# Editing a minibinder against a Synechococcales membrane protein

The target was a putative conserved membrane protein from Synechococcales, or possibly one domain of it.

Target sequence: MPPPGVSVPDGDAILKLERRSRSQGSGLTAPQMEGAWLLSRLWSRQQARPLAAAALLRPLAATLELHPGSDGALAVTNSVQLGRLQLRFDGAGELRGRRPLLLFWFERLQLRWGERLLLQKALQRPEPRALPFFALIATGQQGDGAWLVARGRGGGLALWQKAPLSRSSAAAPH

Starting binder, 78 residues: MLTKKEYAKLIKENPDDFSEDAKEAIREFAKTNSLKSAIKAQVYVIVFEQSALGIFAKGEDPNDYAKKLLKDIEPIIN

A model of the two together, with the target as the first chain:
């Protein structure tokens, strides 16, 4: 049997998925969210079509990374990359409630050239009532592809596609 | 990488998506391709992403936040 293809929802499909997630919860768990997610599409609260300006985000490889943190929390990174130059925000998050919401906050800003750290600055954590969040809507995983959709606190809607893991093997014989 | 023409086209077609400061930084990057302007453009672009995703609370100004970040970065790029 041929492997199933990756199915990325359009705006209408996302709205249907969102209505289901509001009434029943999305069922998303931390393991499903783990990995690096490349931003693919972005809608503002006021527009029915994807923001064309988000096309600037694609060549800068705008990325959301989620990894296990201490005590069941998530480590959260938001970054953009241009060649070896990377600007990244690092912090933490937690899943809350039945939807769930991913609450998150950034604690650190870094500017990097490759692996070289050029600047690091501590960031002040927002008050608990002002924490940003994503209302998680849905994920789909078929074969090696995956997508994730969420609505941000301010009403913006984002679609990410999972980045392929690209690592050189360190175990090559001599 | 985006070309000068691609940057200019995106700003021209989407004038309300960015502040005037952000548009100026993106145009300067497209014009010069310098490290300084690339860093400025990256800051405004990531703050745009964060703003569109609702990271900023009511009353917070994403453009002011971006300018404060650039002040912290400026000693490295000057």

The site was largely hydrophobic. The binder's third helix lay along target Leu57, Leu60, Val80, Leu85 and Leu87, and hydrogen-bonded to target Asn78. The following loop reached target Phe104, Pro132 and Arg153, while the fourth helix met target Leu109, Leu118, Leu119 and Lys121.

All structures and effects were computed, not measured in experiments. Each step made two edits to the current lead, the best binder design up to that point.

## Step 1: Leu35 to Pro and Ile73 to Leu

Introducing these edits gave no shift in predicted binding, and the lead stayed. Pro35 lost the third helix's contact with target Leu85. Leu73, in the fourth helix, settled against target Leu111, which isoleucine had only grazed. The two effects may have been small or offsetting.

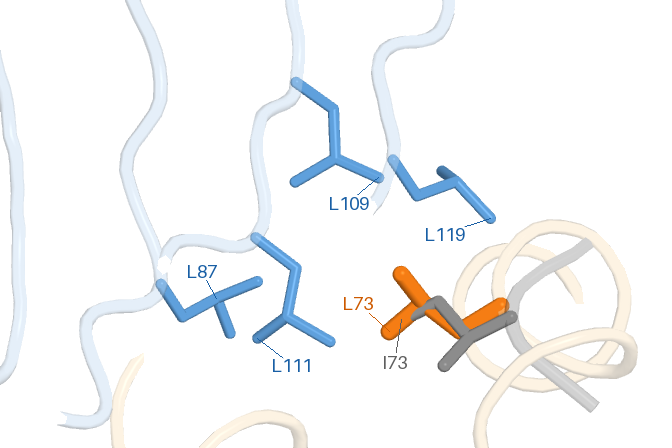
Ile73 (gray) to Leu (orange), with target Leu87, Leu109, Leu111 and Leu119 in blue. Each close-up shows one of several predicted models, with close polar atoms joined by dashes; the discussion ignores those that don't recur across predictions.

## Step 2: Ile39 to Glu and Glu49 to Asp

Checked in silico, this pair looked like a large downgrade and was dropped. Ile39 had touched target Leu85, while Glu49 had met target Leu39 and Leu57 and hydrogen-bonded to Asn78. The variant could not be placed reliably, so a penalty for charge beside target Leu85 is only a guess.

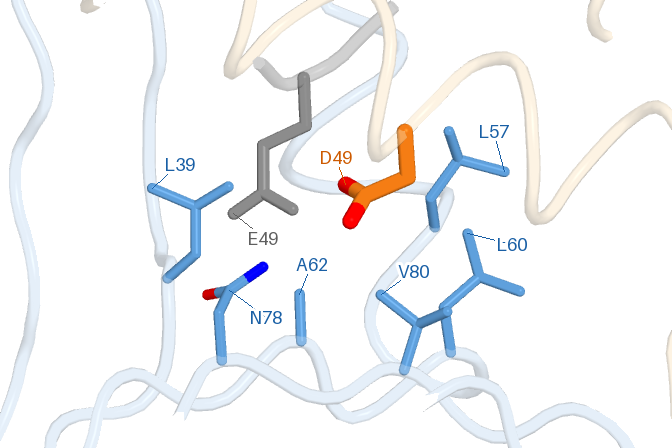
Glu49 to Asp, with target Leu39, Leu57, Leu60 and Asn78.

## Step 3: Leu2 to Ile and Ile26 to Tyr

The predicted consequence for complex formation was no difference, so neither edit was kept. Near the binder's N-terminus, Ile2 rested on target Pro59 as leucine had. Tyr26, in the second helix, made fuller contact with target Leu56, without evident benefit.

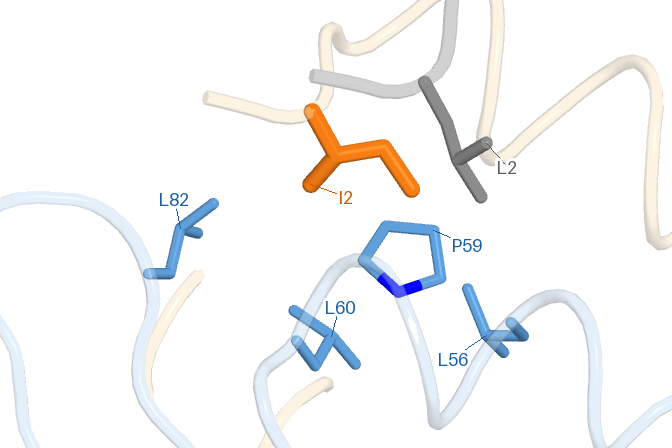
Leu2 to Ile, with target Leu56, Pro59, Leu60 and Leu82.

## Step 4: Gln50 to Leu and Ala57 to Pro

For predicted binding, this pair was highly beneficial, and the variant became the current lead. In the third helix, position 50 traded a hydrogen bond to target Asn78 for packing against Val80 and Leu87, nonpolar strand residues well suited to leucine. In the loop, Ala57 had skimmed target Arg153, whereas Pro57 lay against target Pro126 and may have stiffened the backbone.

The binder also shifted, bringing Ile39 onto target Trp113 and removing some contacts near its own N-terminus. Neither edit could be credited alone.

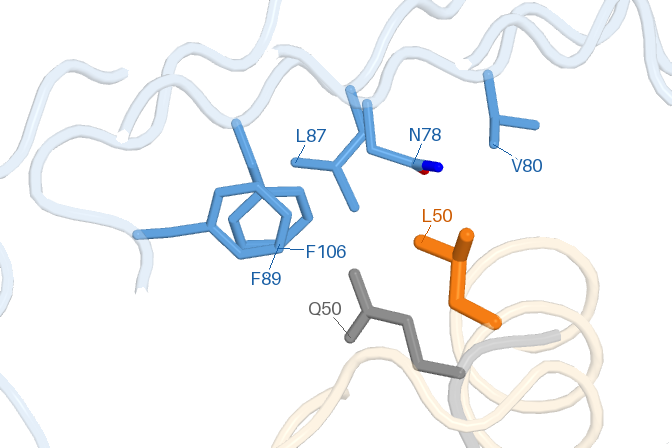
Gln50 to Leu, with target Asn78, Val80, Leu87 and Phe89.

## Step 5: Asp16 to Thr and Val47 to Leu

With the current lead as the baseline, these edits lowered predicted affinity and were discarded. Loop position 16 had no stable target contact in either form. Leu47 pressed more fully on target Leu87, but nearby binder Val45 lost target Leu82. The larger side chain may have nudged the third helix.

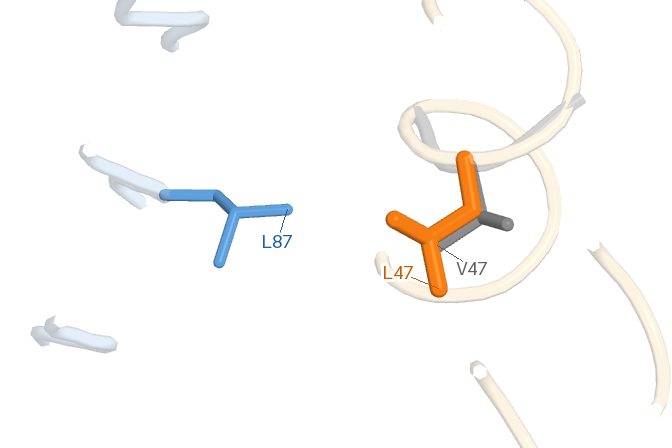
Val47 to Leu, with target Leu87.

## Step 6: Asp17 to Leu and Ile76 to Val

Making these edits left modelled binding about the same, and the lead stood. Leu17 gave up the aspartate's hydrogen bond to target Gln47. In the fourth helix, Val76 kept the contact with target Leu118 and added a backbone hydrogen bond to target Arg116, perhaps an even trade.

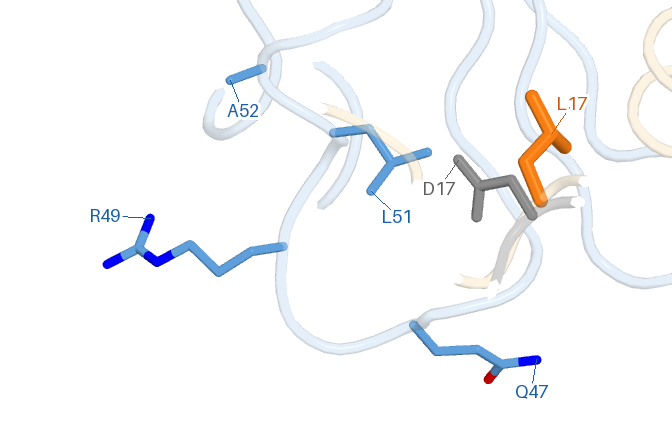
Asp17 to Leu, with target Gln47, Arg49, Leu51 and Ala52.

## Step 7: Asp72 to Arg and Ile73 to Phe

In silico, this pair looked like a severe downgrade and was rejected. Asp72 had formed a salt bridge with target Lys121, and the lead's Ile73 had nestled among target Leu111, Leu118 and Leu119. No dependable arrangement emerged for the variant. Repulsion from the lysine and crowding among the leucines were plausible causes.

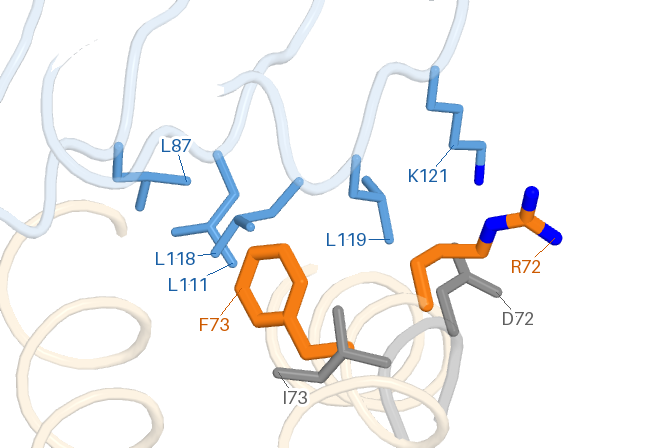
Asp72 to Arg and Ile73 to Phe, with target Leu111, Leu118, Leu119 and Lys121.

## Step 8: Leu53 to Tyr and Lys58 to Arg

The computed consequence for the complex was a loss, so the lead remained. Leu53, at the end of the third helix, had touched target Leu42, Phe134 and Trp160. Tyrosine exchanged target Leu42 for Leu39 and hydrogen-bonded to Asn78 and Trp160. Since Arg58 reproduced the lysine's contacts, the bulky ring was the likelier cause, despite its new bonds.

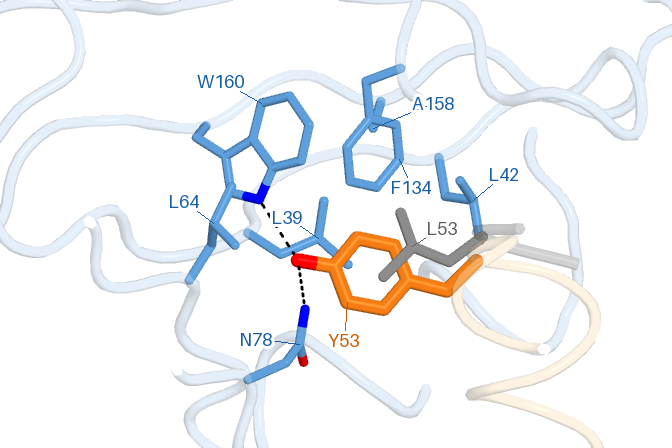
Leu53 to Tyr, with target Leu39, Leu42, Asn78, Phe134 and Trp160.

## Step 9: Asn14 to Gln and Ile55 to Phe

For expected binding, these edits were strongly detrimental and were not kept. Gln14 gained contacts with target Leu51 and Ala52. Loop residue Ile55 had fitted against target Phe89, Phe104 and Phe106; phenylalanine left Phe89 and reached Leu64, Asn78 and Phe134. Binder Leu53 also lost target Trp160, suggesting that the ring disturbed its neighbors.

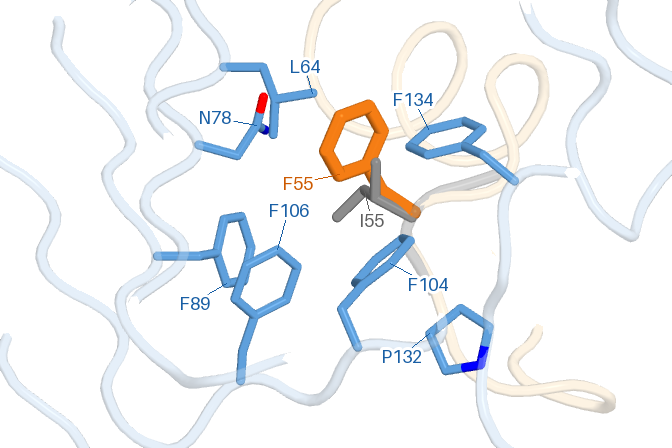
Ile55 to Phe, with target Asn78, Phe89, Phe104, Phe106 and Phe134.

## Step 10: Glu49 to Phe and Leu53 to Gln

Relative to the current lead, this pair raised predicted affinity and was carried forward. In that lead, Glu49 had touched only target Leu60, whereas Phe49 spread across target Leu42, Ala52, Leu57 and Leu60. Gln53 released target Leu42 but retained Phe134 and Trp160. Replacing a charge with a ring in this greasy patch probably helped, though the edits were not separated.

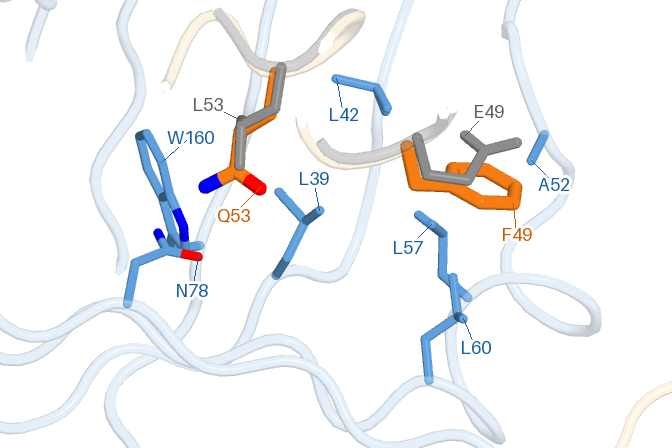
Glu49 to Phe and Leu53 to Gln, with target Leu42, Ala52, Leu57, Leu60 and Trp160.

## Step 11: Leu2 to Phe and Phe56 to Glu

Introducing this pair brought a steep decline in predicted binding, and it was dropped. Phe2 extended from target Leu56 to Pro59, Leu60 and Leu82. Glu56 lost the loop phenylalanine's faint contacts with target Phe89 and Pro132. Nearby, Gln53 left target Phe134 and Trp160, and Ile55 left target Phe89, so the new charge may have unsettled the loop.

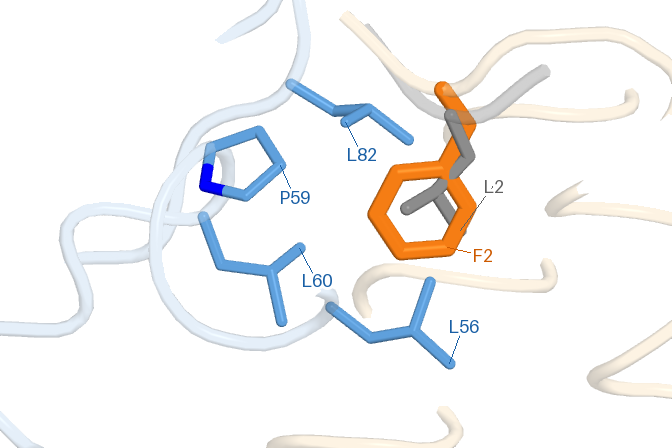
Leu2 to Phe, with target Leu56, Pro59, Leu60 and Leu82.

## Step 12: Leu10 to Ile and Gln42 to Thr

Checked computationally, these edits looked like a wash and were set aside. Position 10, in the first helix, made no lasting target contact either way. Thr42, in the third helix, touched target Leu82 and Leu85 as glutamine had, so a shorter side chain apparently sufficed.

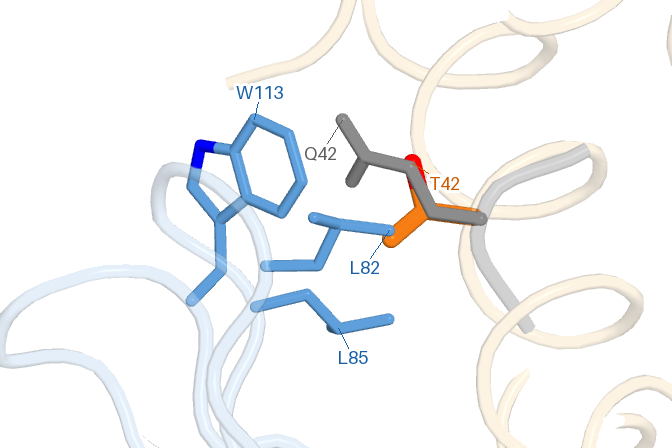
Gln42 to Thr, with target Leu82, Leu85 and Trp113.

## Step 13: Asn33 to Gly and Lys58 to Glu

The modelled effect on complex formation was negligible, and the lead held. Loop position 33 stayed off the target. Glu58 kept the backbone hydrogen bond with target Ala130 and replaced a like-charge encounter with target Arg153 by a salt bridge. The contacts did not explain why better charge pairing brought no gain.

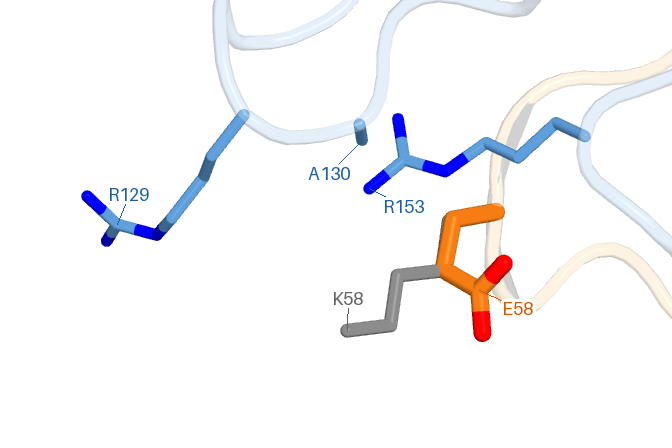
Lys58 to Glu, with target Arg129, Ala130 and Arg153.

## Step 14: Ala30 to Ile and Gln42 to Thr

For predicted binding, this pair was neutral and was not adopted. Neither residue at position 30, in the second helix, engaged the target. Thr42 again preserved contact with target Leu82 and Leu85, reinforcing the impression that either side chain would serve.

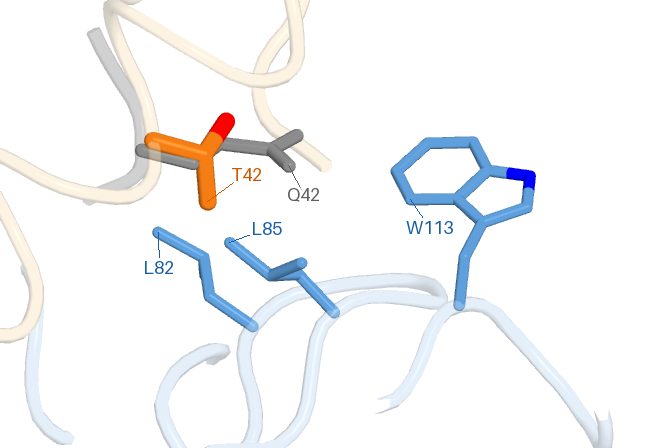
Gln42 to Thr, beside target Leu82, Leu85 and Trp113.

## Step 15: Phe48 to Tyr and Phe49 to Trp

Against the current lead, these edits sharply lowered predicted affinity and were discarded. Tyr48 lost the contact with target Leu51. Trp49 kept target Leu57 and Leu60 but exchanged Leu42 and Ala52 for Ala53. Larger, more polar rings seemed to fit this aliphatic surface poorly.

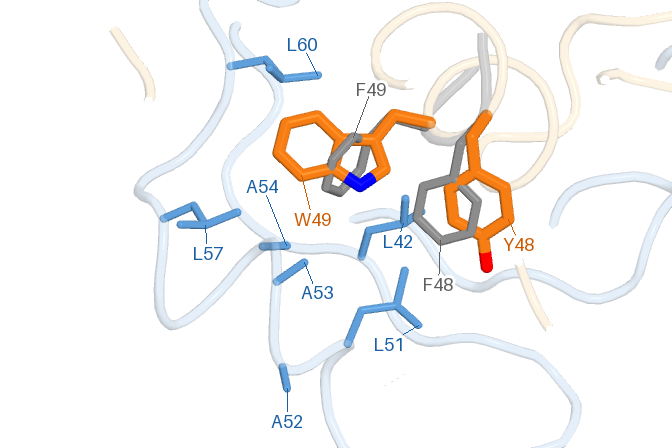
Phe48 to Tyr and Phe49 to Trp, with target Leu42, Leu51, Ala52, Leu57 and Leu60.

## Step 16: Ile39 to Phe and Gln53 to Arg

Making these edits produced a large decline in computed binding, so the lead stayed. Phe39 added target Leu85 and Leu118 to its contact with Trp113. Arg53 abandoned target Phe134 and Trp160 for Leu39, Leu42 and a hydrogen bond to Asn78. Leaving the aromatic pair and placing a charge among leucines may have outweighed the added packing.

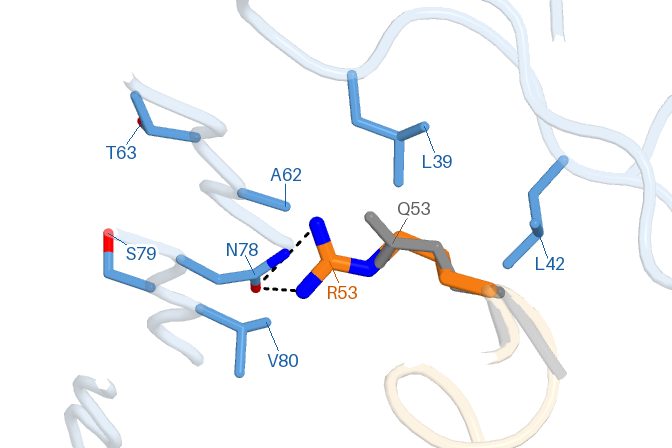
Gln53 to Arg, with target Leu39, Leu42 and Asn78.

## Step 17: Gln53 to Leu and Ile55 to Leu

In silico, this pair looked like a major downgrade and was rejected. Leu53 moved from target Phe134 and Trp160 to Leu39 and Leu42, while Leu55 swapped target Phe89 for Asn78 and Phe134. Leucine at 53 had reached the aromatic pair in earlier leads, so the trouble probably lay in its new neighbors, binder Phe49 or the differently branched Leu55.

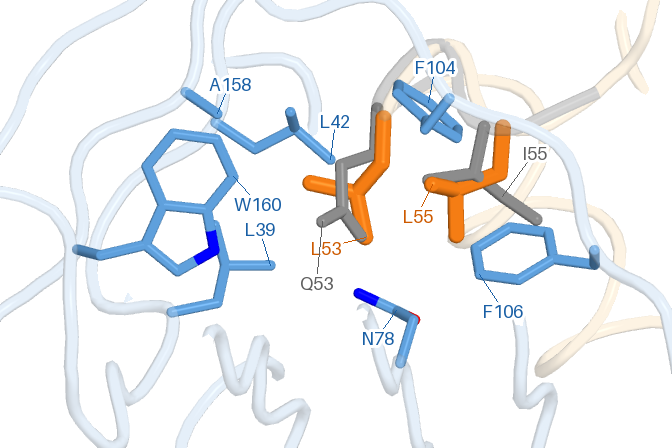
Gln53 to Leu and Ile55 to Leu, with target Leu39, Leu42, Asn78, Phe104, Phe106 and Trp160.

## The final design: Glu49 to Phe, Gln50 to Leu, Leu53 to Gln and Ala57 to Pro

The best design combined steps 4 and 10. It was predicted to bind far better than the start, with a confidently modelled interface.

Final sequence: MLTKKEYAKLIKENPDDFSEDAKEAIREFAKTNSLKSAIKAQVYVIVFFLSAQGIFPKGEDPNDYAKKLLKDIEPIIN

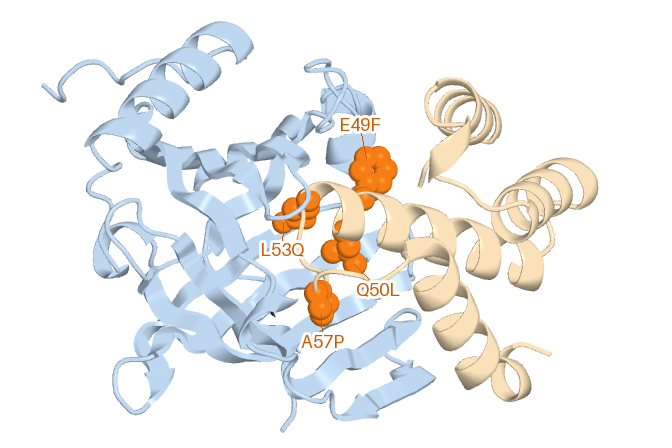
The final complex, with the target pale blue, the binder pale orange and the side chains that differ from the start as orange spheres.

## What this target wants from a binder

The predictions favored a hydrophobic face on the third helix, with Phe48 on target Leu51, Phe49 among target Leu42, Leu57 and Leu60, and Ile46 and Leu50 on target Val80 and Leu87. Further along, they favored Gln53 against target Phe134 and Trp160, branched Ile55 against target Phe89, Phe104 and Phe106, and Pro57 on target Pro126. The fourth helix retained acidic Asp72 by target Lys121 and aliphatic Ile73 among the target's leucines. Binder positions 42 and 58 were more permissive.

Because edits came in pairs, the warnings are inferences. The predictions disfavored extra bulk at binder positions 47, 48, 55 and 73, tryptophan at 49, tyrosine or arginine at 53, acids at 39 or 56, and a positive charge at 72. New contacts elsewhere did not rescue designs in which binder residues 53 and 55 lost their aromatic partners.